# A minibinder for a 3-keto-disaccharide hydrolase domain

The target is a 3-keto-disaccharide hydrolase domain-containing protein from Bacteroidota, and the binder has 72 residues.

Target sequence: MKKIYSTSLLWCALICLVSTVNAQNNTLTAQEKKDGWKLLFDGKTTAGWHNYNKKGIGAGWKVADGALYLDASTKEGRGDIVTDKTYQDYELVLEWKIDSCGNSGLMFNVVEDPASSAPYHSGPEMQILDNDCHPDGKIHKHRTGDLYDLIASSSEPVKHGDWNQFRIVSKNAHMEFYVNGVKVVEFTMHTPEWDQLVAGSKFKAWPVFGKSVKGSIALQDHGNKVWFRNLKIRELK

Starting binder: MNYKNMTAKELYKEILKKGKKLEMSEEEREHFEKGVEKALKNKKKLQLAYSVLSKPPMTEEEKKVFLEFLNE

Here is the predicted structure of the unmutated complex.
Amino acid sequence: MKKIYSTSLLWCALICLVSTVNAQNNTLTAQEKKDGWKLLFDGKTTAGWHNYNKKGIGAGWKVADGALYLDASTKEGRGDIVTDKTYQDYELVLEWKIDSCGNSGLMFNVVEDPASSAPYHSGPEMQILDNDCHPDGKIHKHRTGDLYDLIASSSEPVKHGDWNQFRIVSKNAHMEFYVNGVKVVEFTMHTPEWDQLVAGSKFKAWPVFGKSVKGSIALQDHGNKVWFRNLKIRELK
Amino acid sequence: MNYKNMTAKELYKEILKKGKKLEMSEEEREHFEKGVEKALKNKKKLQLAYSVLSKPPMTEEEKKVFLEFLNE
């Protein structure tokens, strides 16, 4: 007695045949280009970046192995760097790695004012830190992924000693921070609640802090070797 | 200047200079100075202390954590 030969035994698991494409670092897929993504780092040059309140970029910011990195051992050519362009509503993605016990940061809505010596006077920071080694790792609002000195991350999905991904979504002053795909901070700027956060922080000393609806993206030189790659941004409508 | 290129003695001097700007009680000042002296034997610790002191003004929680770190 022959059972009906099910053509279901010939069903190809189409899911099993989906090839994963390993994207080359510092490139955009065709879909990402269509969705409006732009590279902030071409993988080869420092084009599109300059030192805060300077016309050029310092020699301490270097490119090697597909990464933009701060050579913190140099005496000269140091300082925070900012994008040449400014952004208001956007989605920003980047990857970073930091040296042992290191400190850095991703600042946004940074305003270049000749009277200001640093991006943090105006621009809030998504913290980059070796949480385990750096003394600031003992302070909730000062760890990786935190809105520095304002809001602690709800979890710590950071991969110690490895590449980590940050994503920031900014829309109508509503901000979301993601670490390795996990949302860790959410807030809305330019509200009474925002004003109370700032007033309770060290940034109350800087009247222009968090006041701008737009600005540049900054990468912090805090004196530690830090690497960045796969930096991309898309403006939201 | 990049603190990674500074000697332990240079770091010590700069840390004490930056520390003069901190609001500290007499007891906290003593702990600070004792901790920096103890850290002279550990250039990495002096580098971290310099890094912490190069940030915006410290909160009371930051100061407490920093003083404990120096004296570890």
């Amino acid at each position: 007695m022959k059972k009906i030969y099910s053509t279901s035994l010939l069903w190809c698991a189409l899911i099993c045949l989906v090839s994963t494409v390993n994207a080359q670092n510092n490139t955009l897929t065709a879909q990402e280009k269509k969705d409006g993504w732009k590279l902030l780092f071409d993988g080869k040059t420092t084009a599109g970046w300059h030192n805060y309140n300077k016309k050029g970029i310092g020699a301490g910011w270097k490119v090697a192995d597909g990464a933009l990195y701060l050579d913190a051992s140099t005496k000269e050519g140091r300082g925070d760097i900012v994008t040449d362009k400014t952004y208001q509503d956007y989605e920003l993605v980047l990857e970073w790695k930091i040296d042992s016990c290191g400190n850095s940061g991703l600042m946004f809505n940074v305003v270049e004012d000749p009277a200001s010596s640093a991006p943090y006077h105006s621009g809030p920071e998504m913290q980059i830190l070796d949480n385990d080694c750096h003394p600031d790792g003992k302070i909730h609002k000062h760890r990786t992924g935190d809105l520095y000195d304002l809001i602690a991350s709800s979890s710590e999905p950071v991969k110690h000693g490895d590449w980590n991904q940050f994503r920031i979504v900014s829309k109508n002053a509503h901000m979301e921070f993601y670490v390795n795909g996990v949302k860790v901070v959410e807030f809305t700027m330019h509200t009474p609640e925002w004003d109370q956060l700032v007033a309770g922080s060290k940034f109350k000393a800087w009247p222009v802090f968090g006041k701008s609806v737009k600005g540049s993206i900054a990468l912090q030189d805090h004196g530690n070797k830090v690497w960045f790659r796969n930096l991309k941004i898309r403006e939201l409508k | 200047m990049n603190y990674k290129n500074m000697t332990a003695k240079e770091l010590y001097k700069e840390i004490l200079k930056k520390g003069k700007k901190l609001e500290m009680s007499e007891e906290e000042r003593e702990h600070f100075e004792k901790g920096v002296e103890k850290a002279l034997k550990n250039k990495k610790k002096l580098q971290l202390a310099y890094s912490v002191l190069s940030k915006p003004p410290m909160t009371e929680e930051e100061k407490k954590v920093f003083l404990e770190f120096l004296n570890e």

The binder's N-terminal loop lies along target residues A72 to T74, G223 and N224. Helix 3 rests against the target's C101, P135 and H222, the next loop reaches Y120, Y148 and K202, and helix 4 covers P135, K138, I139 and H142.

Every structure and outcome here is computed, and none is measured. Each step makes swaps in the parent sequence, the best design so far, and is judged against it.

## Helix 3 and the flanking loops

Q: Step 1 swaps Y to L at position 3, L to Y at 48 and E to H at 72. Y3 hydrogen-bonds to the target's G223 and N224, L48 lies against C101 and P135, and E72 forms a salt bridge with K138. What happens?

A: The set is expected to hurt, and the binder has no reliable placement. Lost polar contacts or crowding at 48 could be responsible.

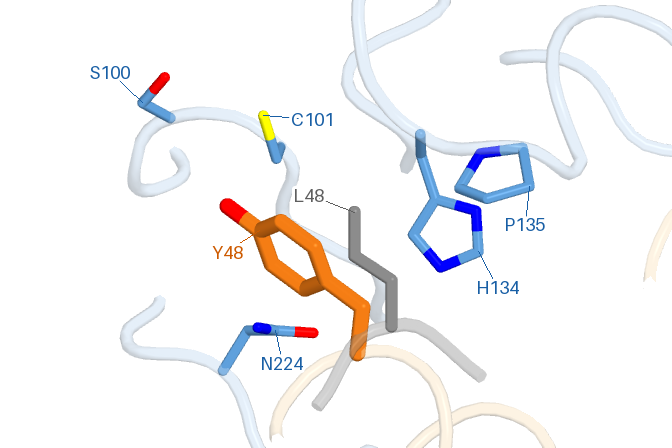
L to Y at position 48 near target C101 and P135, with the old side chain gray, the new one orange and target residues blue. Dashes in these pictures mark polar contacts in a single prediction; the text counts only contacts that most of the models share.

Q: Step 2 swaps P to S at position 56 and E to D at 62. P56 touches the target's Y120 and K202, while E62 meets I139 and H142 and pairs with K202. Does the change matter?

A: It is predicted to be harmless, with no gain, so the parent sequence stays. S56 only brushes Y120, and the binder's S51 loses its hydrogen bond to H222. D62 gives up I139 and H142 but keeps the K202 salt bridge, which may be the contact that counts.

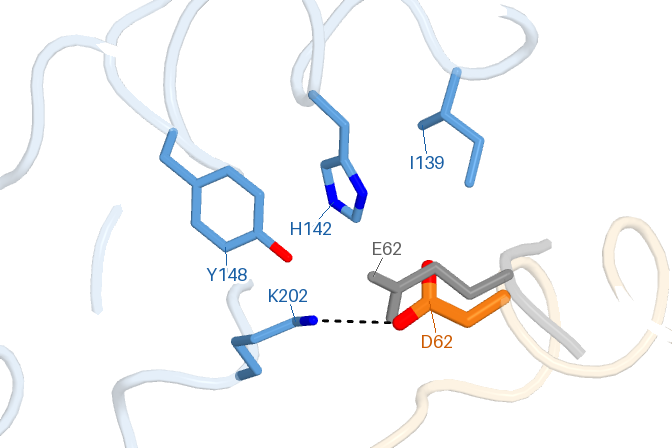
E to D at position 62, with target I139, H142 and K202.

Q: Step 3 swaps N to D at position 2 and L to D at 48. N2 hydrogen-bonds to the target backbone from A72 to T74, and L48 covers C101 and P135. How do two acids fare?

A: The predicted effect is negative, and the docking becomes uncertain. Aspartate cannot donate hydrogen bonds as asparagine does, and at 48 it would put a charge on a nonpolar patch. Either could explain it.

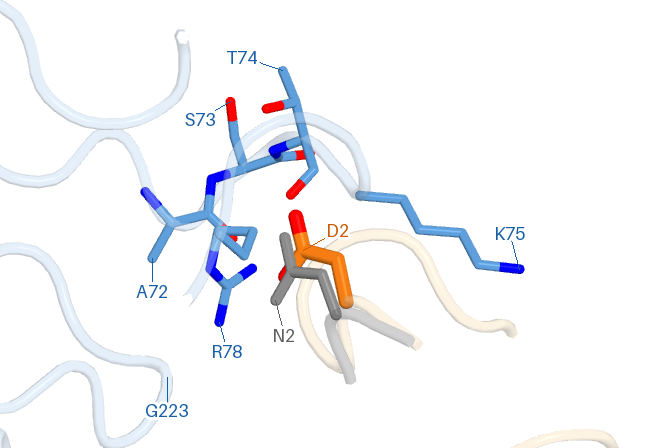
N to D at position 2, with target A72, S73 and T74.

## Helices 3 and 4

Q: Step 4 swaps P to F at position 56, E to F at 62 and F to W at 69. P56 touches the target's Y120 and K202, E62 pairs with K202, and F69 rests on P135. What do larger rings do?

A: They are predicted to impair binding, and no dependable complex emerges. Added bulk and the loss of the acid at 62 are both plausible causes.

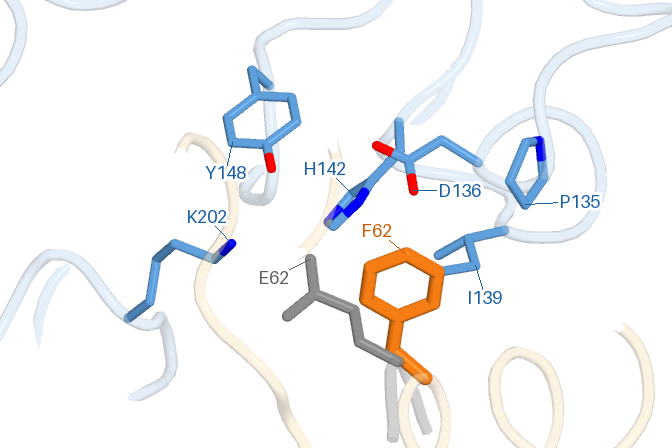
E to F at position 62, laid onto the parent's pose, near target I139, H142 and K202.

Q: Step 5 swaps K to H at position 44 and K to R at 55. K44 touches the target's C101, while K55 pairs with D136 and contacts Y148 and H222. What follows?

A: Predicted binding is about unchanged, and the parent sequence stays. H44 still touches C101. R55 remains against H222 but now pairs with D80 and hydrogen-bonds to the D221 backbone, apparently an even trade of partners.

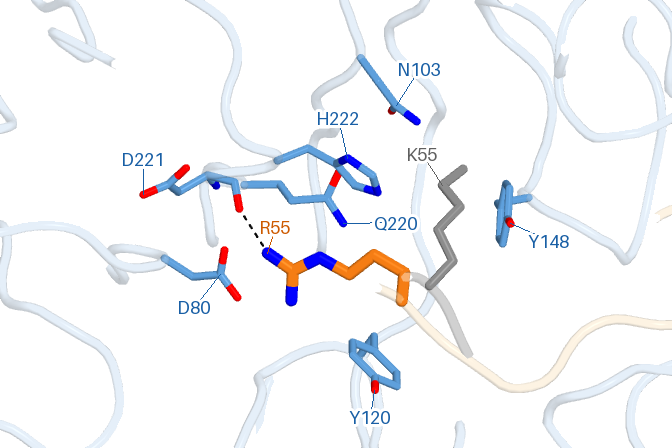
K to R at position 55, with target D80, Y148, D221 and H222.

Q: Step 6 swaps L to R at position 48 and S to D at 51. L48 sits on the target's C101 and P135, and S51 hydrogen-bonds to H222. How does helix 3 take these charges?

A: The pair is predicted to be harmful, leaving the binder's position unclear. Burying charged groups in place of a leucine and a small hydroxyl is probably costly.

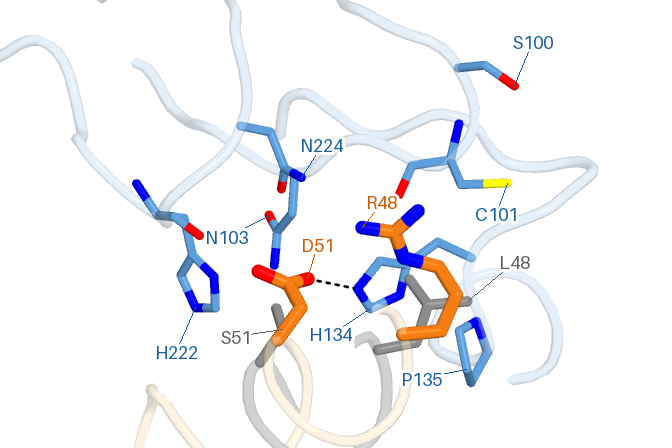
S to D at position 51 and L to R at 48, with target C101, P135 and H222.

Q: Step 7 swaps V to L at position 52 and E to F at 62. V52 touches the target's P135, and E62 contacts I139, H142 and K202. What is the result?

A: This is expected to hurt, and the model finds no convincing fit. As in step 4, phenylalanine cannot pair with K202, though the longer L52 may also crowd P135.

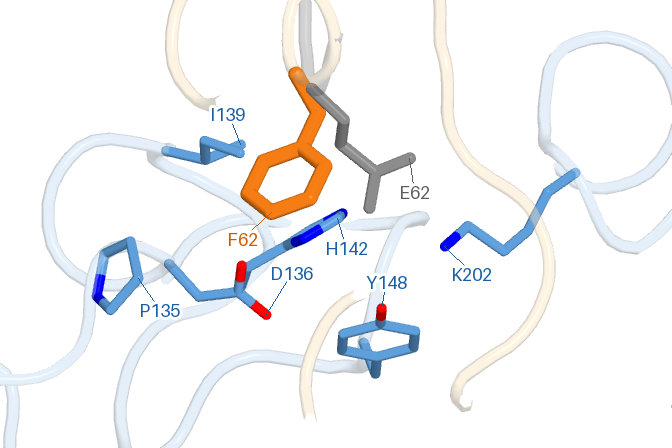
E to F at position 62, laid onto the parent's pose, with target P135, I139 and K202.

Q: Step 8 swaps S to Y at position 51 and E to Q at 72. S51 hydrogen-bonds to the target's H222, and E72 pairs with K138. How does the design respond?

A: The predicted effect is negative, with no trustworthy arrangement of the chains. Tyrosine may be too large for serine's space, and glutamine lacks the charge for a salt bridge.

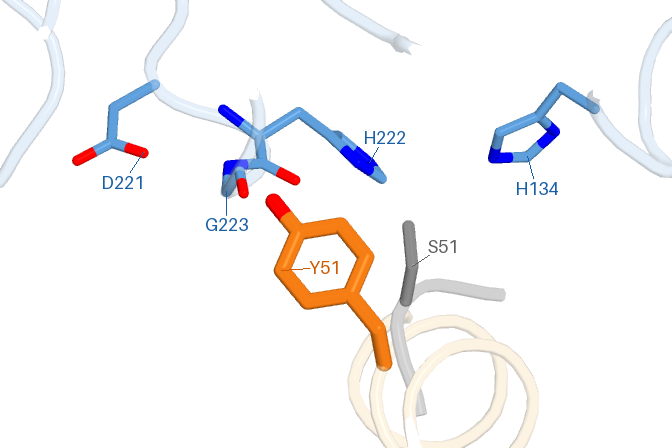
S to Y at position 51, with target H134 and H222.

Q: Step 9 swaps E to T at position 62 and F to A at 69. E62 reaches the target's I139, H142 and K202, and F69 covers P135. What do smaller side chains do?

A: They are predicted to impair binding, and the binder is not placed with confidence. Helix 4 may miss its acid, its cover over P135, or both.

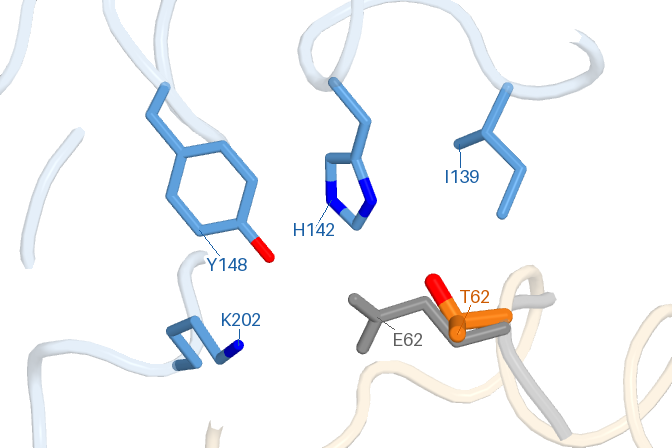
E to T at position 62, with target I139, H142 and K202.

Q: Step 10 swaps L to F at position 48 and F to M at 69. Both old residues touch the target's P135, and L48 also meets C101. Are these nonpolar residues interchangeable?

A: Together the swaps are expected to hurt, and the binding mode is unresolved. Both remain hydrophobic, so shape around P135 probably matters too.

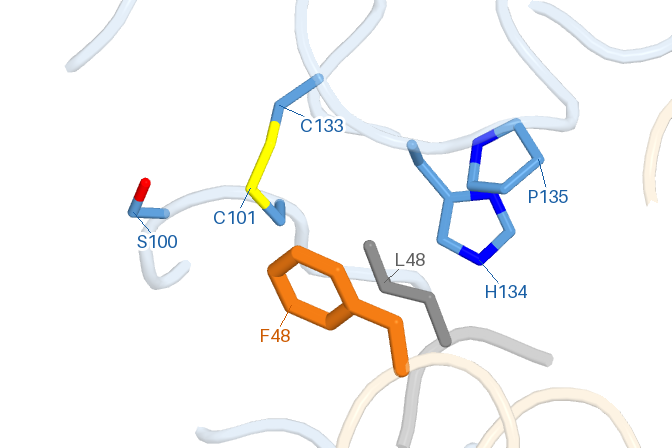
L to F at position 48, with target C101, H134 and P135.

## The N-terminal loop and positions 55 and 69

Q: Step 11 swaps Y to F at position 3 and N to L at 5. Y3 hydrogen-bonds to the target's G223 and N224, and N5 to the S73 backbone. What comes of removing these polar groups?

A: The pair is predicted to improve binding and becomes the parent sequence. F3 stays against G223, and L5 leans on K75. Nonpolar contact may be worth more here than hydrogen bonds that compete with water, though neither swap is tested alone.

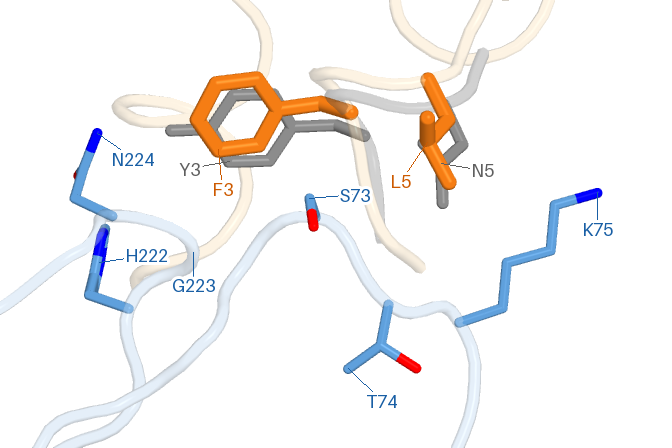
Y to F at position 3 and N to L at 5, with target S73, K75, G223 and N224.

Q: Step 12 swaps K to Y at position 4, K to R at 55 and F to L at 69. In the current parent sequence, K4 pairs with the target's D99, K55 pairs with E125 and touches Y148 and H222, and F69 rests on P135. What changes?

A: The predicted effect is positive, and all three swaps carry forward. Y4 lies against A72, G223 and N224, hydrogen-bonding to the last. R55 keeps E125 and Y148, adds Y120, and hydrogen-bonds to Q220 and, through a backbone contact, K202. L69 still covers P135.

Elsewhere, the binder's P57 and V65 gain contact with A205 and P135 respectively, while P57 and E62 lose hydrogen bonds to K202 and H142. Broader packing may explain the gain, but no single swap earns the credit, and R55 was part of a neutral pair in step 5.

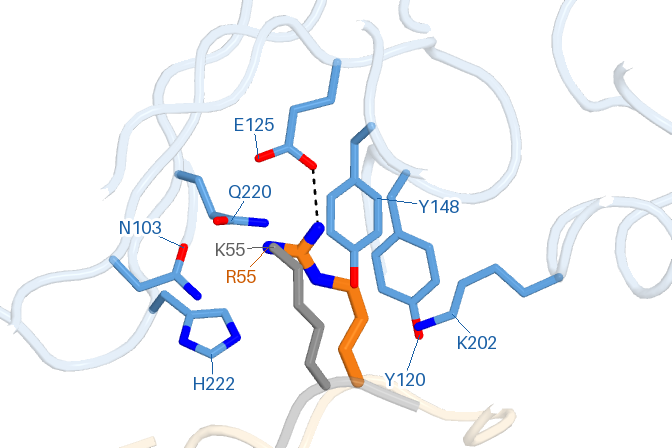
K to R at position 55, with target Y120, E125, Y148 and Q220.

## Around the loop leading into helix 4

Q: Step 13 swaps P to V at position 56 and E to G at 61. P56 now only grazes the target's Y120 and W206, and E61 touches I139. How much do they matter?

A: The swaps are predicted to be very harmful, and no credible complex forms. Such light contacts hardly explain it. Losing proline's rigidity while putting glycine in a helix may loosen the backbone.

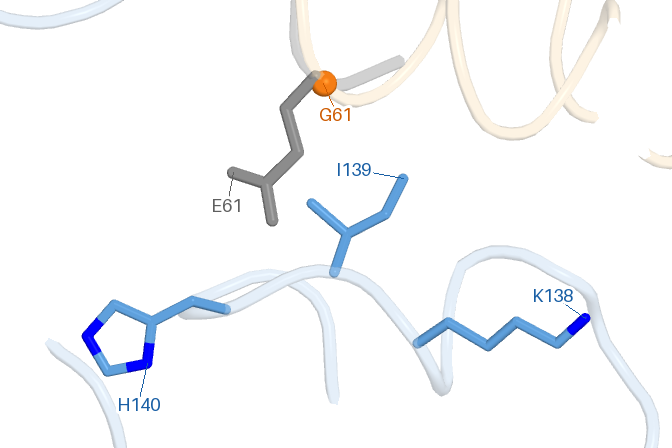
E to G at position 61, with target K138, I139 and H140.

Q: Step 14 swaps P to A at position 56, E to R at 61 and L to I at 69. P56 skims the target's Y120 and W206, E61 meets I139, and L69 covers P135. What is the verdict?

A: The set is expected to hurt badly, with the docking left in doubt. R61 might be repelled by the target's K138, and isoleucine branches close to the backbone, which could alter the fit on P135. The share due to A56 is unknown.

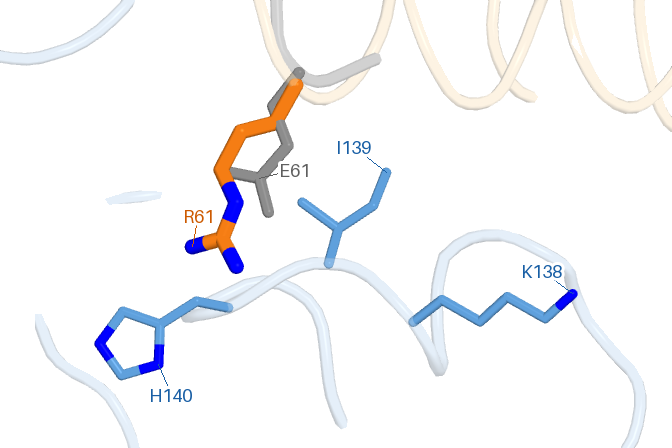
E to R at position 61, with target K138, I139 and H140.

Q: Step 15 swaps N to M at position 2 and P to G at 56. N2 now hydrogen-bonds to the target's R78 and the K75 backbone, and P56 lightly contacts Y120 and W206. What is the effect?

A: The pair is predicted to impair binding. M2 touches K75 but makes neither hydrogen bond, while G56 keeps the faint contacts. The binder's P57 shifts from A205 to W206, E61 gains a hydrogen bond to the H140 backbone, and S51 loses its bond to H222. Lost hydrogen bonds or a floppier loop may be the cost.

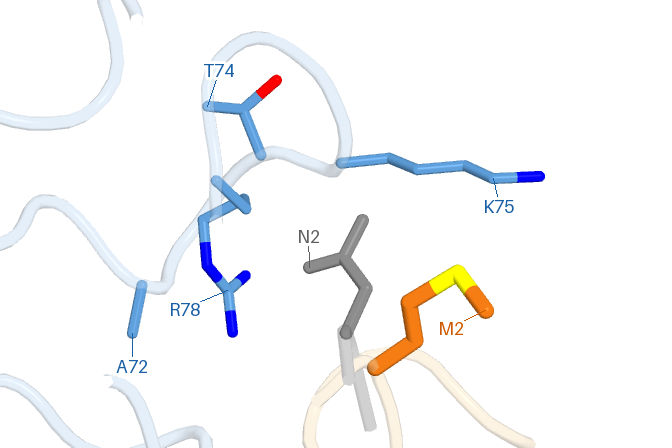
N to M at position 2, with target K75 and R78.

Q: Step 16 swaps K to D at position 41 and M to I at 58. Neither loop residue has a lasting contact with the target. What happens?

A: The pair is predicted to be helpful and is kept. Neither new residue holds onto the target, though the binder's P56 gains a backbone hydrogen bond to Y120. Direct contacts do not explain the gain, which may come from loop shape.

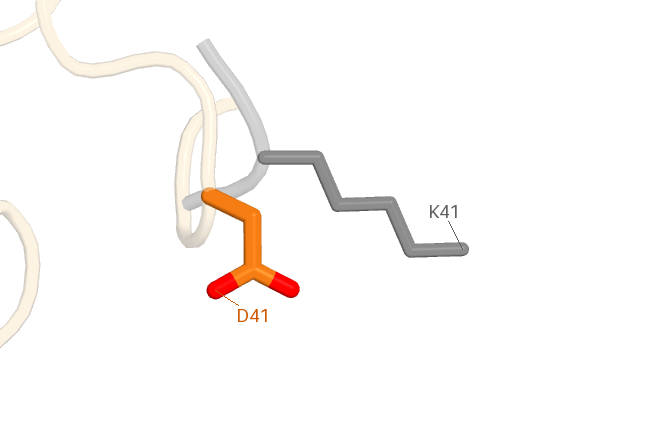
K to D at position 41, with no target residue close enough to be drawn.

## What this target wants

The best design carries the swaps from steps 11, 12 and 16. It is predicted to bind far better than the start, with a confidently modelled interface.

Final binder: MNFYLMTAKELYKEILKKGKKLEMSEEEREHFEKGVEKALDNKKKLQLAYSVLSRPPITEEEKKVFLELLNE

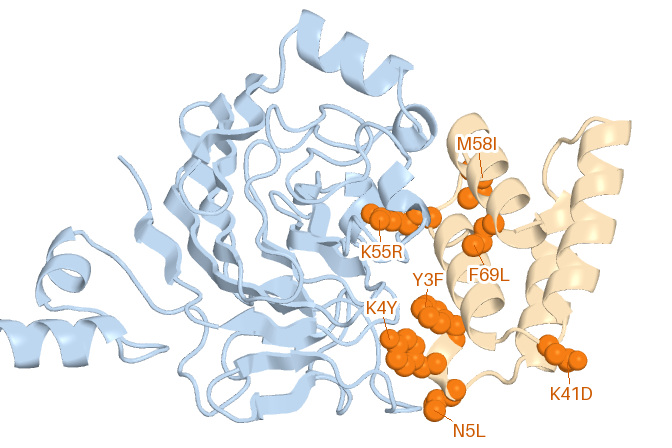
The whole final complex, with the target pale blue, the binder pale orange and side chains that differ from the start as orange spheres.

The predictions favor an N-terminal loop with aromatic F3 and Y4 against the target's G223, nonpolar L5 by S73 and K75, and polar N2 bonding to R78. They favor medium-sized aliphatic residues around the target's P135, supplied by L48, V52, V65 and L69. Small S51 hydrogen-bonds to the target's H134 and H222, and positively charged R55 reaches E125 beside Y120 and Y148. Acids at binder positions 62 and 72 pair with the target's K202 and K138.

The predictions argue against charged or aromatic residues at 48, a bulky or acidic residue at 51, and removing the acid at 62 or 72. Keeping P56 and E61 also looks safer, although serine at 56 is tolerated early on. Every step changes several residues, so these preferences are inferred from combinations.